# Reading a nanobody interface on a response regulator

A phenylalanine on one of the target's helices is the most distinctive residue of this site, which also takes in a proline-containing loop, a strand and several acidic side chains. The target is a response regulator from Phyllobacteriaceae, and the binder is a 120-residue nanobody.

Target sequence: MRILLLEDEFLIAMDVEQLCRDNGAREVVTVKDLDEIEQDKVAENFDAAILDVMVSGTSTLGFARRIRAQRLPFIFASGYTDMDEVFQTFPGIPVVDKPYSGGDLIEALAAAISRLRGSGRV

Starting nanobody: QVQLVESGGGVVQPGRSLRLSCAASGFVDRIVYEGWYRQAPGKQRELVASIRVASGSTNYADSVKGRFTISRDNSKNTMYLQMNSLKPEDTAVYYCATVVKLRYIKLWYWGQGTQVTVSS

Nothing was measured experimentally; all structures and binding effects are computational predictions. Numbering is sequential along each chain and follows no antibody scheme. Mutations were always in the binder, and each trial was compared with the parent sequence, the best design up to that point.

## CDR3 and CDR1 around target Phe87

Trial 1 was Lys106Tyr/Trp108Tyr, in CDR3. Lys106 had touched target Phe87, paired its backbone with Val95 and formed a salt bridge with Asp97. Trp108 had lain against target Phe87, Pro91, Gly92 and Ile93, hydrogen bonding to the Ile93 backbone. The variant was a far poorer predicted binder. It could not be placed reliably on the target, and the loss could not be divided between the mutations.

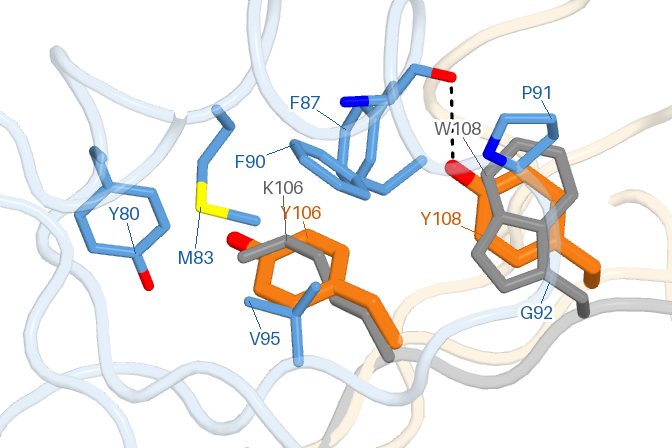
Lys106Tyr/Trp108Tyr near target Phe87, Pro91 and Val95, with old side chains gray, new ones orange and target residues blue. Dashes in these pictures mark polar contacts in a single prediction; the text goes by what most predictions agree on, which may be fewer bonds.

Trial 2, Tyr33Ile/Leu107Val, changed a CDR1 tyrosine resting on target Phe87 and a CDR3 leucine resting on target Pro94. This gave a poorer predicted binder. Both replacements were smaller, but the modelled arrangement was too uncertain to show whether packing had suffered.

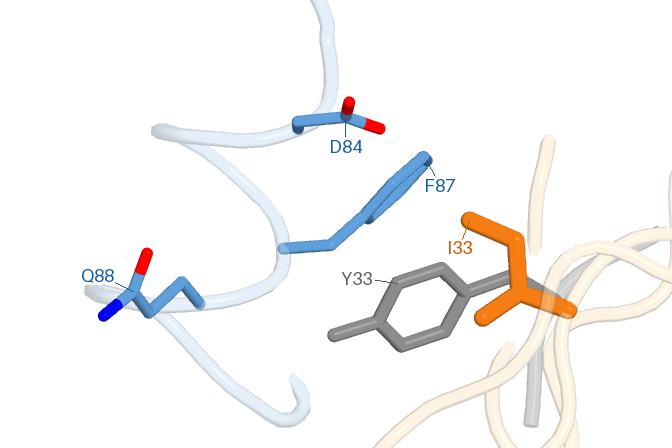
The Tyr33Ile mutation of this pair beside target Asp84, Phe87 and Gln88.

Trial 3 made Tyr33Ile alone, again replacing the ring beside target Phe87. It was a much poorer predicted binder, with no dependable pose. A branched aliphatic side chain probably could not stand in for the aromatic contact. Leu107Val may have softened the loss in trial 2, though no contacts explained how.

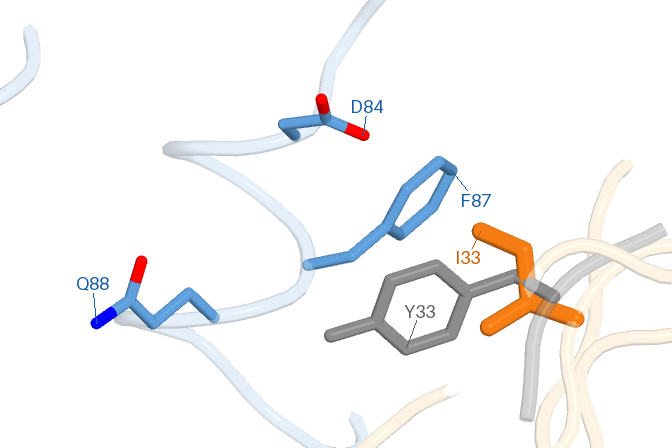
Tyr33Ile with target Asp84, Phe87 and Gln88.

Trial 4 isolated Trp108Tyr, where tryptophan had spanned target Phe87 and the Pro91 to Ile93 loop. The result was a far poorer predicted binder whose position on the target was unresolved. Aromatic character alone seemed insufficient: tyrosine has less surface than tryptophan and puts its hydrogen bond donor elsewhere.

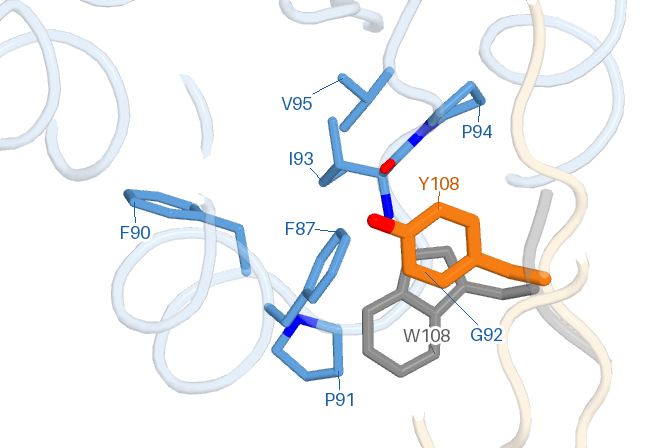
Trp108Tyr, overlaid on the parent's pose, among target Phe87, Pro91, Gly92 and Ile93.

Trial 5 combined Ile105Met/Lys106Ala. Ile105 had sat against target Glu107 and Ala108, while Lys106 had engaged target Phe87, Val95 and Asp97. This too was a much poorer predicted binder, lacking a trustworthy model of the complex. Removing the lysine's charge and reach was a plausible cause, but methionine could have contributed.

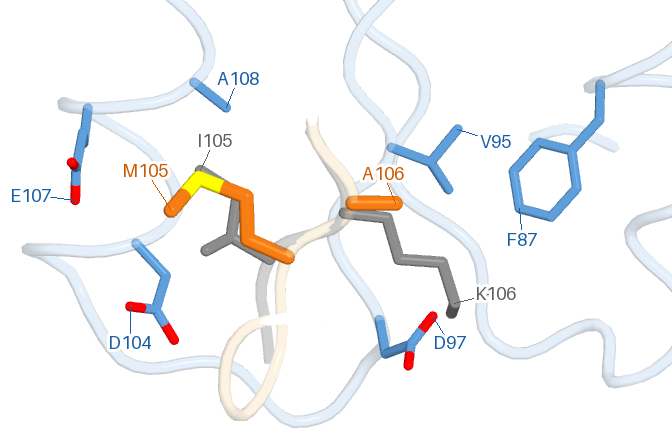
Ile105Met/Lys106Ala near target Phe87, Asp97, Glu107 and Ala108.

In trial 6, Tyr33Met/Arg52His replaced the ring on target Phe87 and a CDR2 arginine salt-bridged to target Asp82 and Asp84. A poorer predicted binder resulted, and its contacts could not be read with confidence. Methionine has no ring and histidine is mostly uncharged, so either might have mattered. The starting design remained the parent sequence.

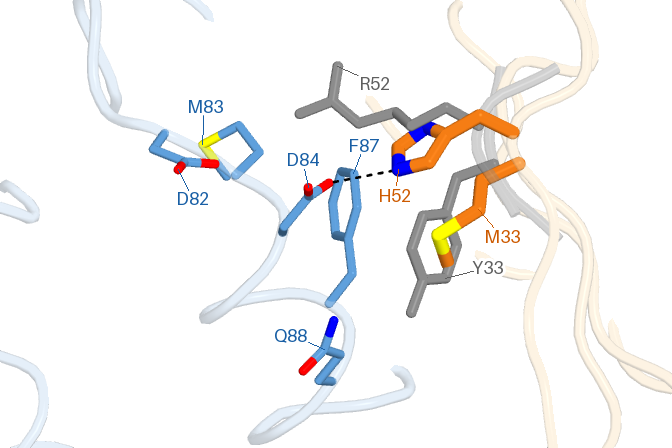
Tyr33Met/Arg52His with target Asp82, Asp84 and Phe87.

## CDR3 beside the target's acidic helix

Trial 7 was Tyr104Ser, at a residue whose backbone had hydrogen bonded to that of target Asp97. The variant was a far better predicted binder and became the parent sequence. Serine kept that bond, fitted against target Asp97 and Tyr100, and added hydrogen bonds with target Asp104. Binder Arg103 also gained packing with target Asp104 and a salt bridge to Glu107, while binder Lys106 settled against target Asp97. The small polar residue probably let the whole loop sit closer.

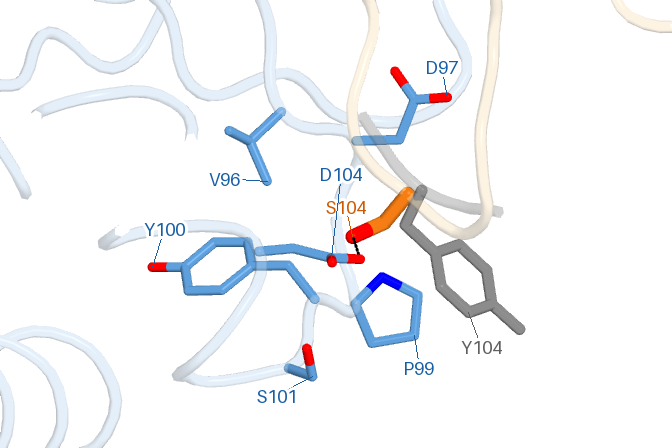
Tyr104Ser among target Asp97, Tyr100 and Asp104.

Trial 8 introduced Tyr33Ser/Arg103Tyr. Tyr33 had contacted target Phe87, and Arg103 had formed salt bridges with target Asp104 and Glu107. Together they made a far poorer predicted binder, with no reliable placement. Loss of the aromatic contact, the positive charge or both could have been responsible.

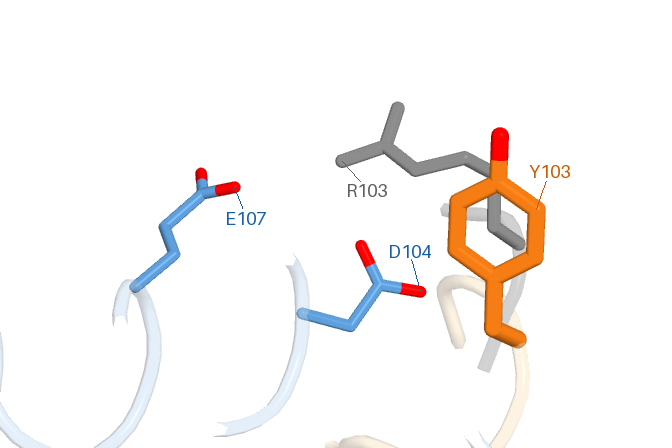
Arg103Tyr, overlaid on the parent's pose, beside target Asp104 and Glu107.

Trial 9, Ile105Lys, altered a side chain lying against target Asp104, Glu107 and Ala108. It was about as good a predicted binder as the parent sequence and was not kept. Lysine still touched target Asp104 and formed a salt bridge with Glu107, but the Ala108 contact disappeared, as did binder Lys106's contact with target Phe87. The new charge pair may have roughly offset the lost packing.

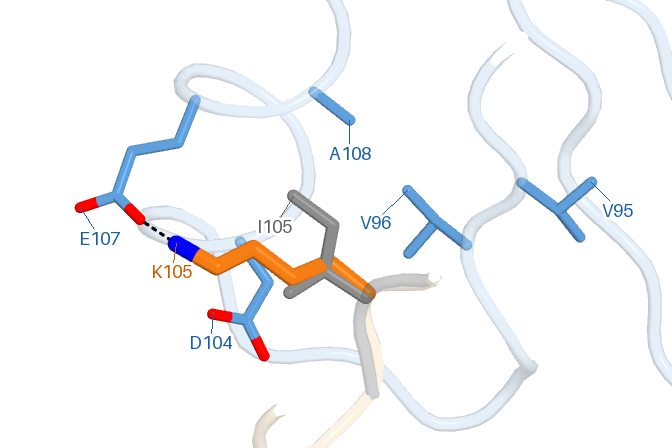
Ile105Lys with target Asp104, Glu107 and Ala108.

## CDR1 and CDR2 on the target's Phe87 helix

Trial 10 tested Tyr33Trp/Arg52Asn, where tyrosine had touched target Phe87 and arginine had paired with target Asp82 and Asp84. This was a better predicted binder, and both mutations were carried forward. Trp33 covered target Asp84, Phe87 and Gln88, and Asn52 hydrogen bonded to target Asp84. The arginine's salt bridges were gone, along with binder Asn59's hydrogen bond to target Gln88. Broader aromatic packing may have outweighed those losses, although neither mutation was tried alone.

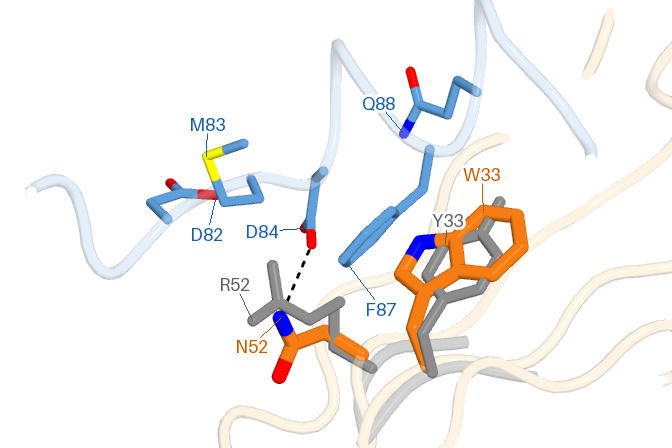
Tyr33Trp/Arg52Asn near target Asp82, Asp84, Phe87 and Gln88.

## CDR3 along the target strand

Trial 11, Ser104Tyr, put tyrosine back where serine had contacted target Asp97, Tyr100 and Asp104. The reversal produced a much poorer predicted binder. Tyrosine retained only the backbone bond to target Asp97, and the contacts that binder Arg103 and Lys106 had gained in trial 7 vanished. This supported the idea that bulk here hindered the neighbouring residues.

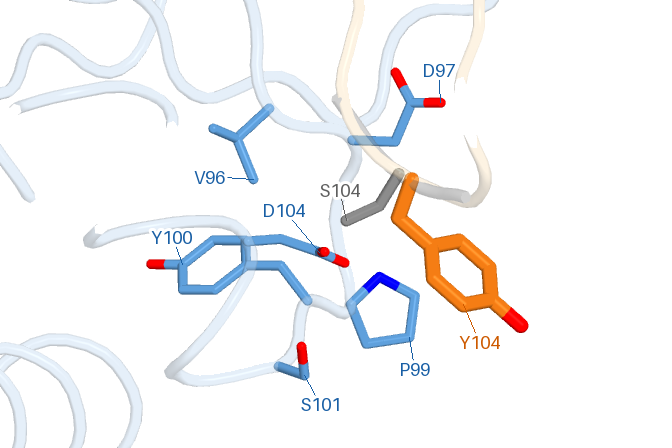
Ser104Tyr among target Asp97, Tyr100 and Asp104.

Trial 12 made Lys106Val, replacing a side chain that had run along target Phe87, Val95 and Asp97. It was a far poorer predicted binder. Valine preserved the Phe87 and Val95 contacts, including the backbone pairing, but lost the Asp97 salt bridge. Elsewhere, binder Lys101 and Ile105 gained packing while Asn52 and Leu107 lost some. The lysine's charged tip seemed the likeliest missing piece.

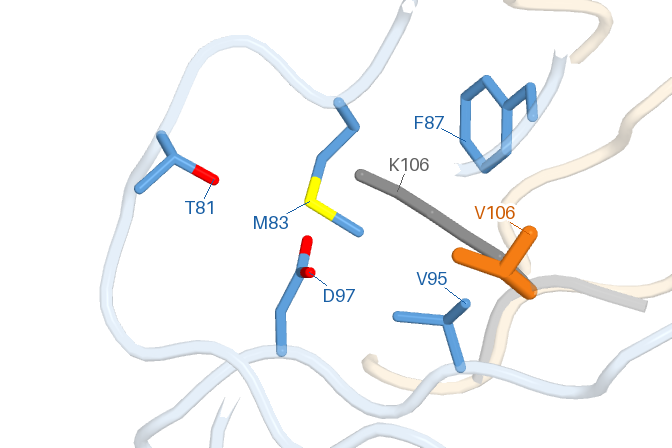
Lys106Val beside target Phe87, Val95 and Asp97.

## The rim of the interface

In trial 13, Asn59Ser shortened a CDR2 residue that had leaned on target Gln88. The variant was neither a better nor a poorer predicted binder, so Asn59 stayed. Serine only grazed Gln88, suggesting that this contact had contributed little.

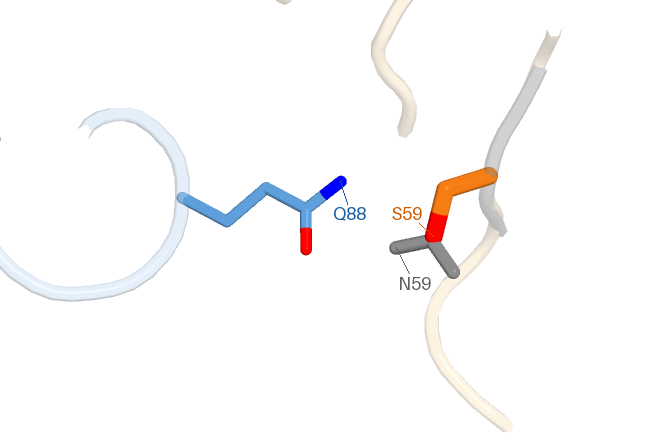
Asn59Ser next to target Gln88.

Trial 14 paired Leu102Val/Ser104Asn. Leu102 had just brushed target Asp104 and Glu107, whereas Ser104 had hydrogen bonded to target Asp97 and Asp104. The outcome was a comparable predicted binder, leaving the parent sequence unchanged. Val102 made no persistent contact. Asn104 kept the backbone bond to target Asp97 and reached the backbone of target Pro99, while binder Arg103 lost its packing against target Asp104. Another compact polar residue appeared acceptable here, at least alongside Val102.

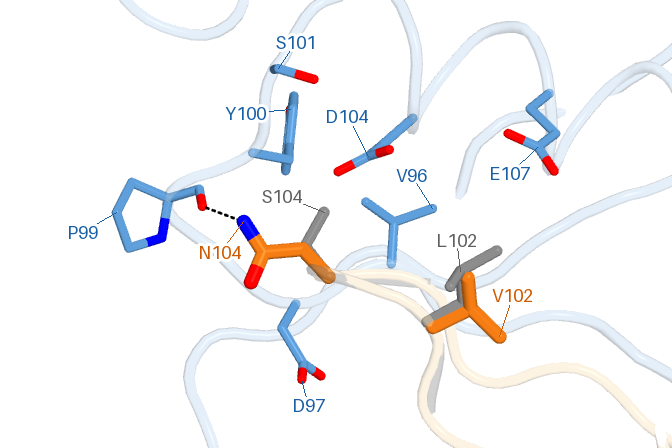
Leu102Val/Ser104Asn near target Asp97, Pro99, Asp104 and Glu107.

Trial 15 was Leu102Arg/Leu107Asp. Leu102 had scarcely reached target Asp104 and Glu107, and Leu107 had rested on target Pro94. The pair yielded a better predicted binder and was kept. Arg102 formed a salt bridge with target Glu107, while binder Asp107 held the Pro94 contact and paired with target Arg115. Matching the charges at the rim probably helped, though the two contributions were not separated.

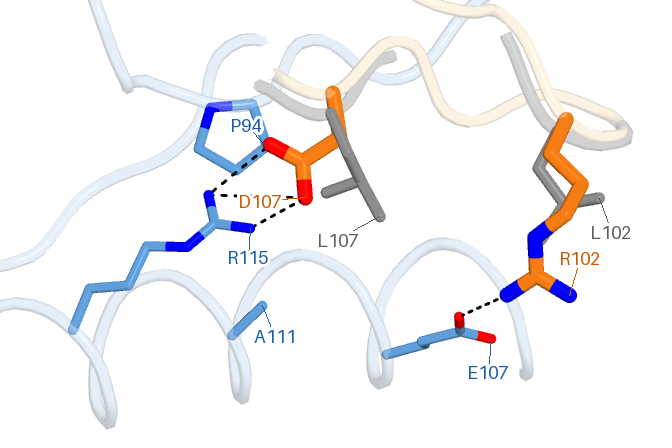
Leu102Arg/Leu107Asp with target Pro94, Glu107 and Arg115.

## The interface as a whole

The best design came from trial 15 and carried Tyr33Trp/Arg52Asn/Leu102Arg/Tyr104Ser/Leu107Asp. It was a far better predicted binder than the start, with a confidently modelled interface.

Final nanobody: QVQLVESGGGVVQPGRSLRLSCAASGFVDRIVWEGWYRQAPGKQRELVASINVASGSTNYADSVKGRFTISRDNSKNTMYLQMNSLKPEDTAVYYCATVVKRRSIKDWYWGQGTQVTVSS

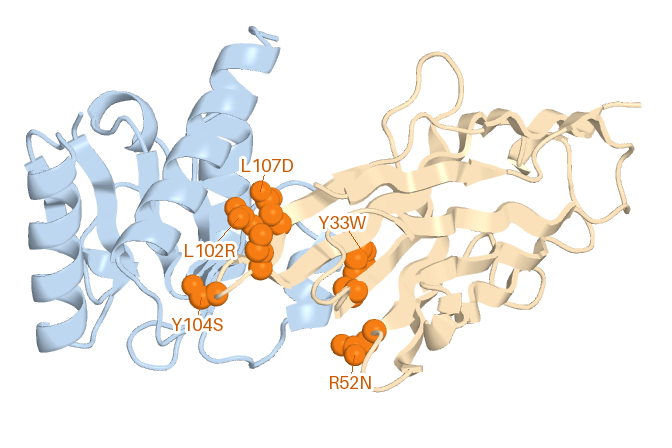
The whole final complex, with the target pale blue, the binder pale orange and side chains that differ from the start as orange spheres.

The predictions favor large aromatics around target Phe87: tryptophan at binder position 108, and tryptophan at 33 together with asparagine at 52. Along the target strand, they favor backbone pairing with Val95 and Asp97, a lysine at binder position 106 to meet Asp97, and a small polar residue at binder position 104. At the neighbouring helix, they favor complementary charges, with binder Arg102 and Arg103 facing the acidic patch of target Asp104 and Glu107, and binder Asp107 facing target Arg115.

Binder positions 59 and 105 looked more forgiving, accepting serine and lysine respectively. The predictions argue against giving up the ring at binder position 33, placing tyrosine at 104 or 108, or trading the lysine at 106 for an uncharged side chain.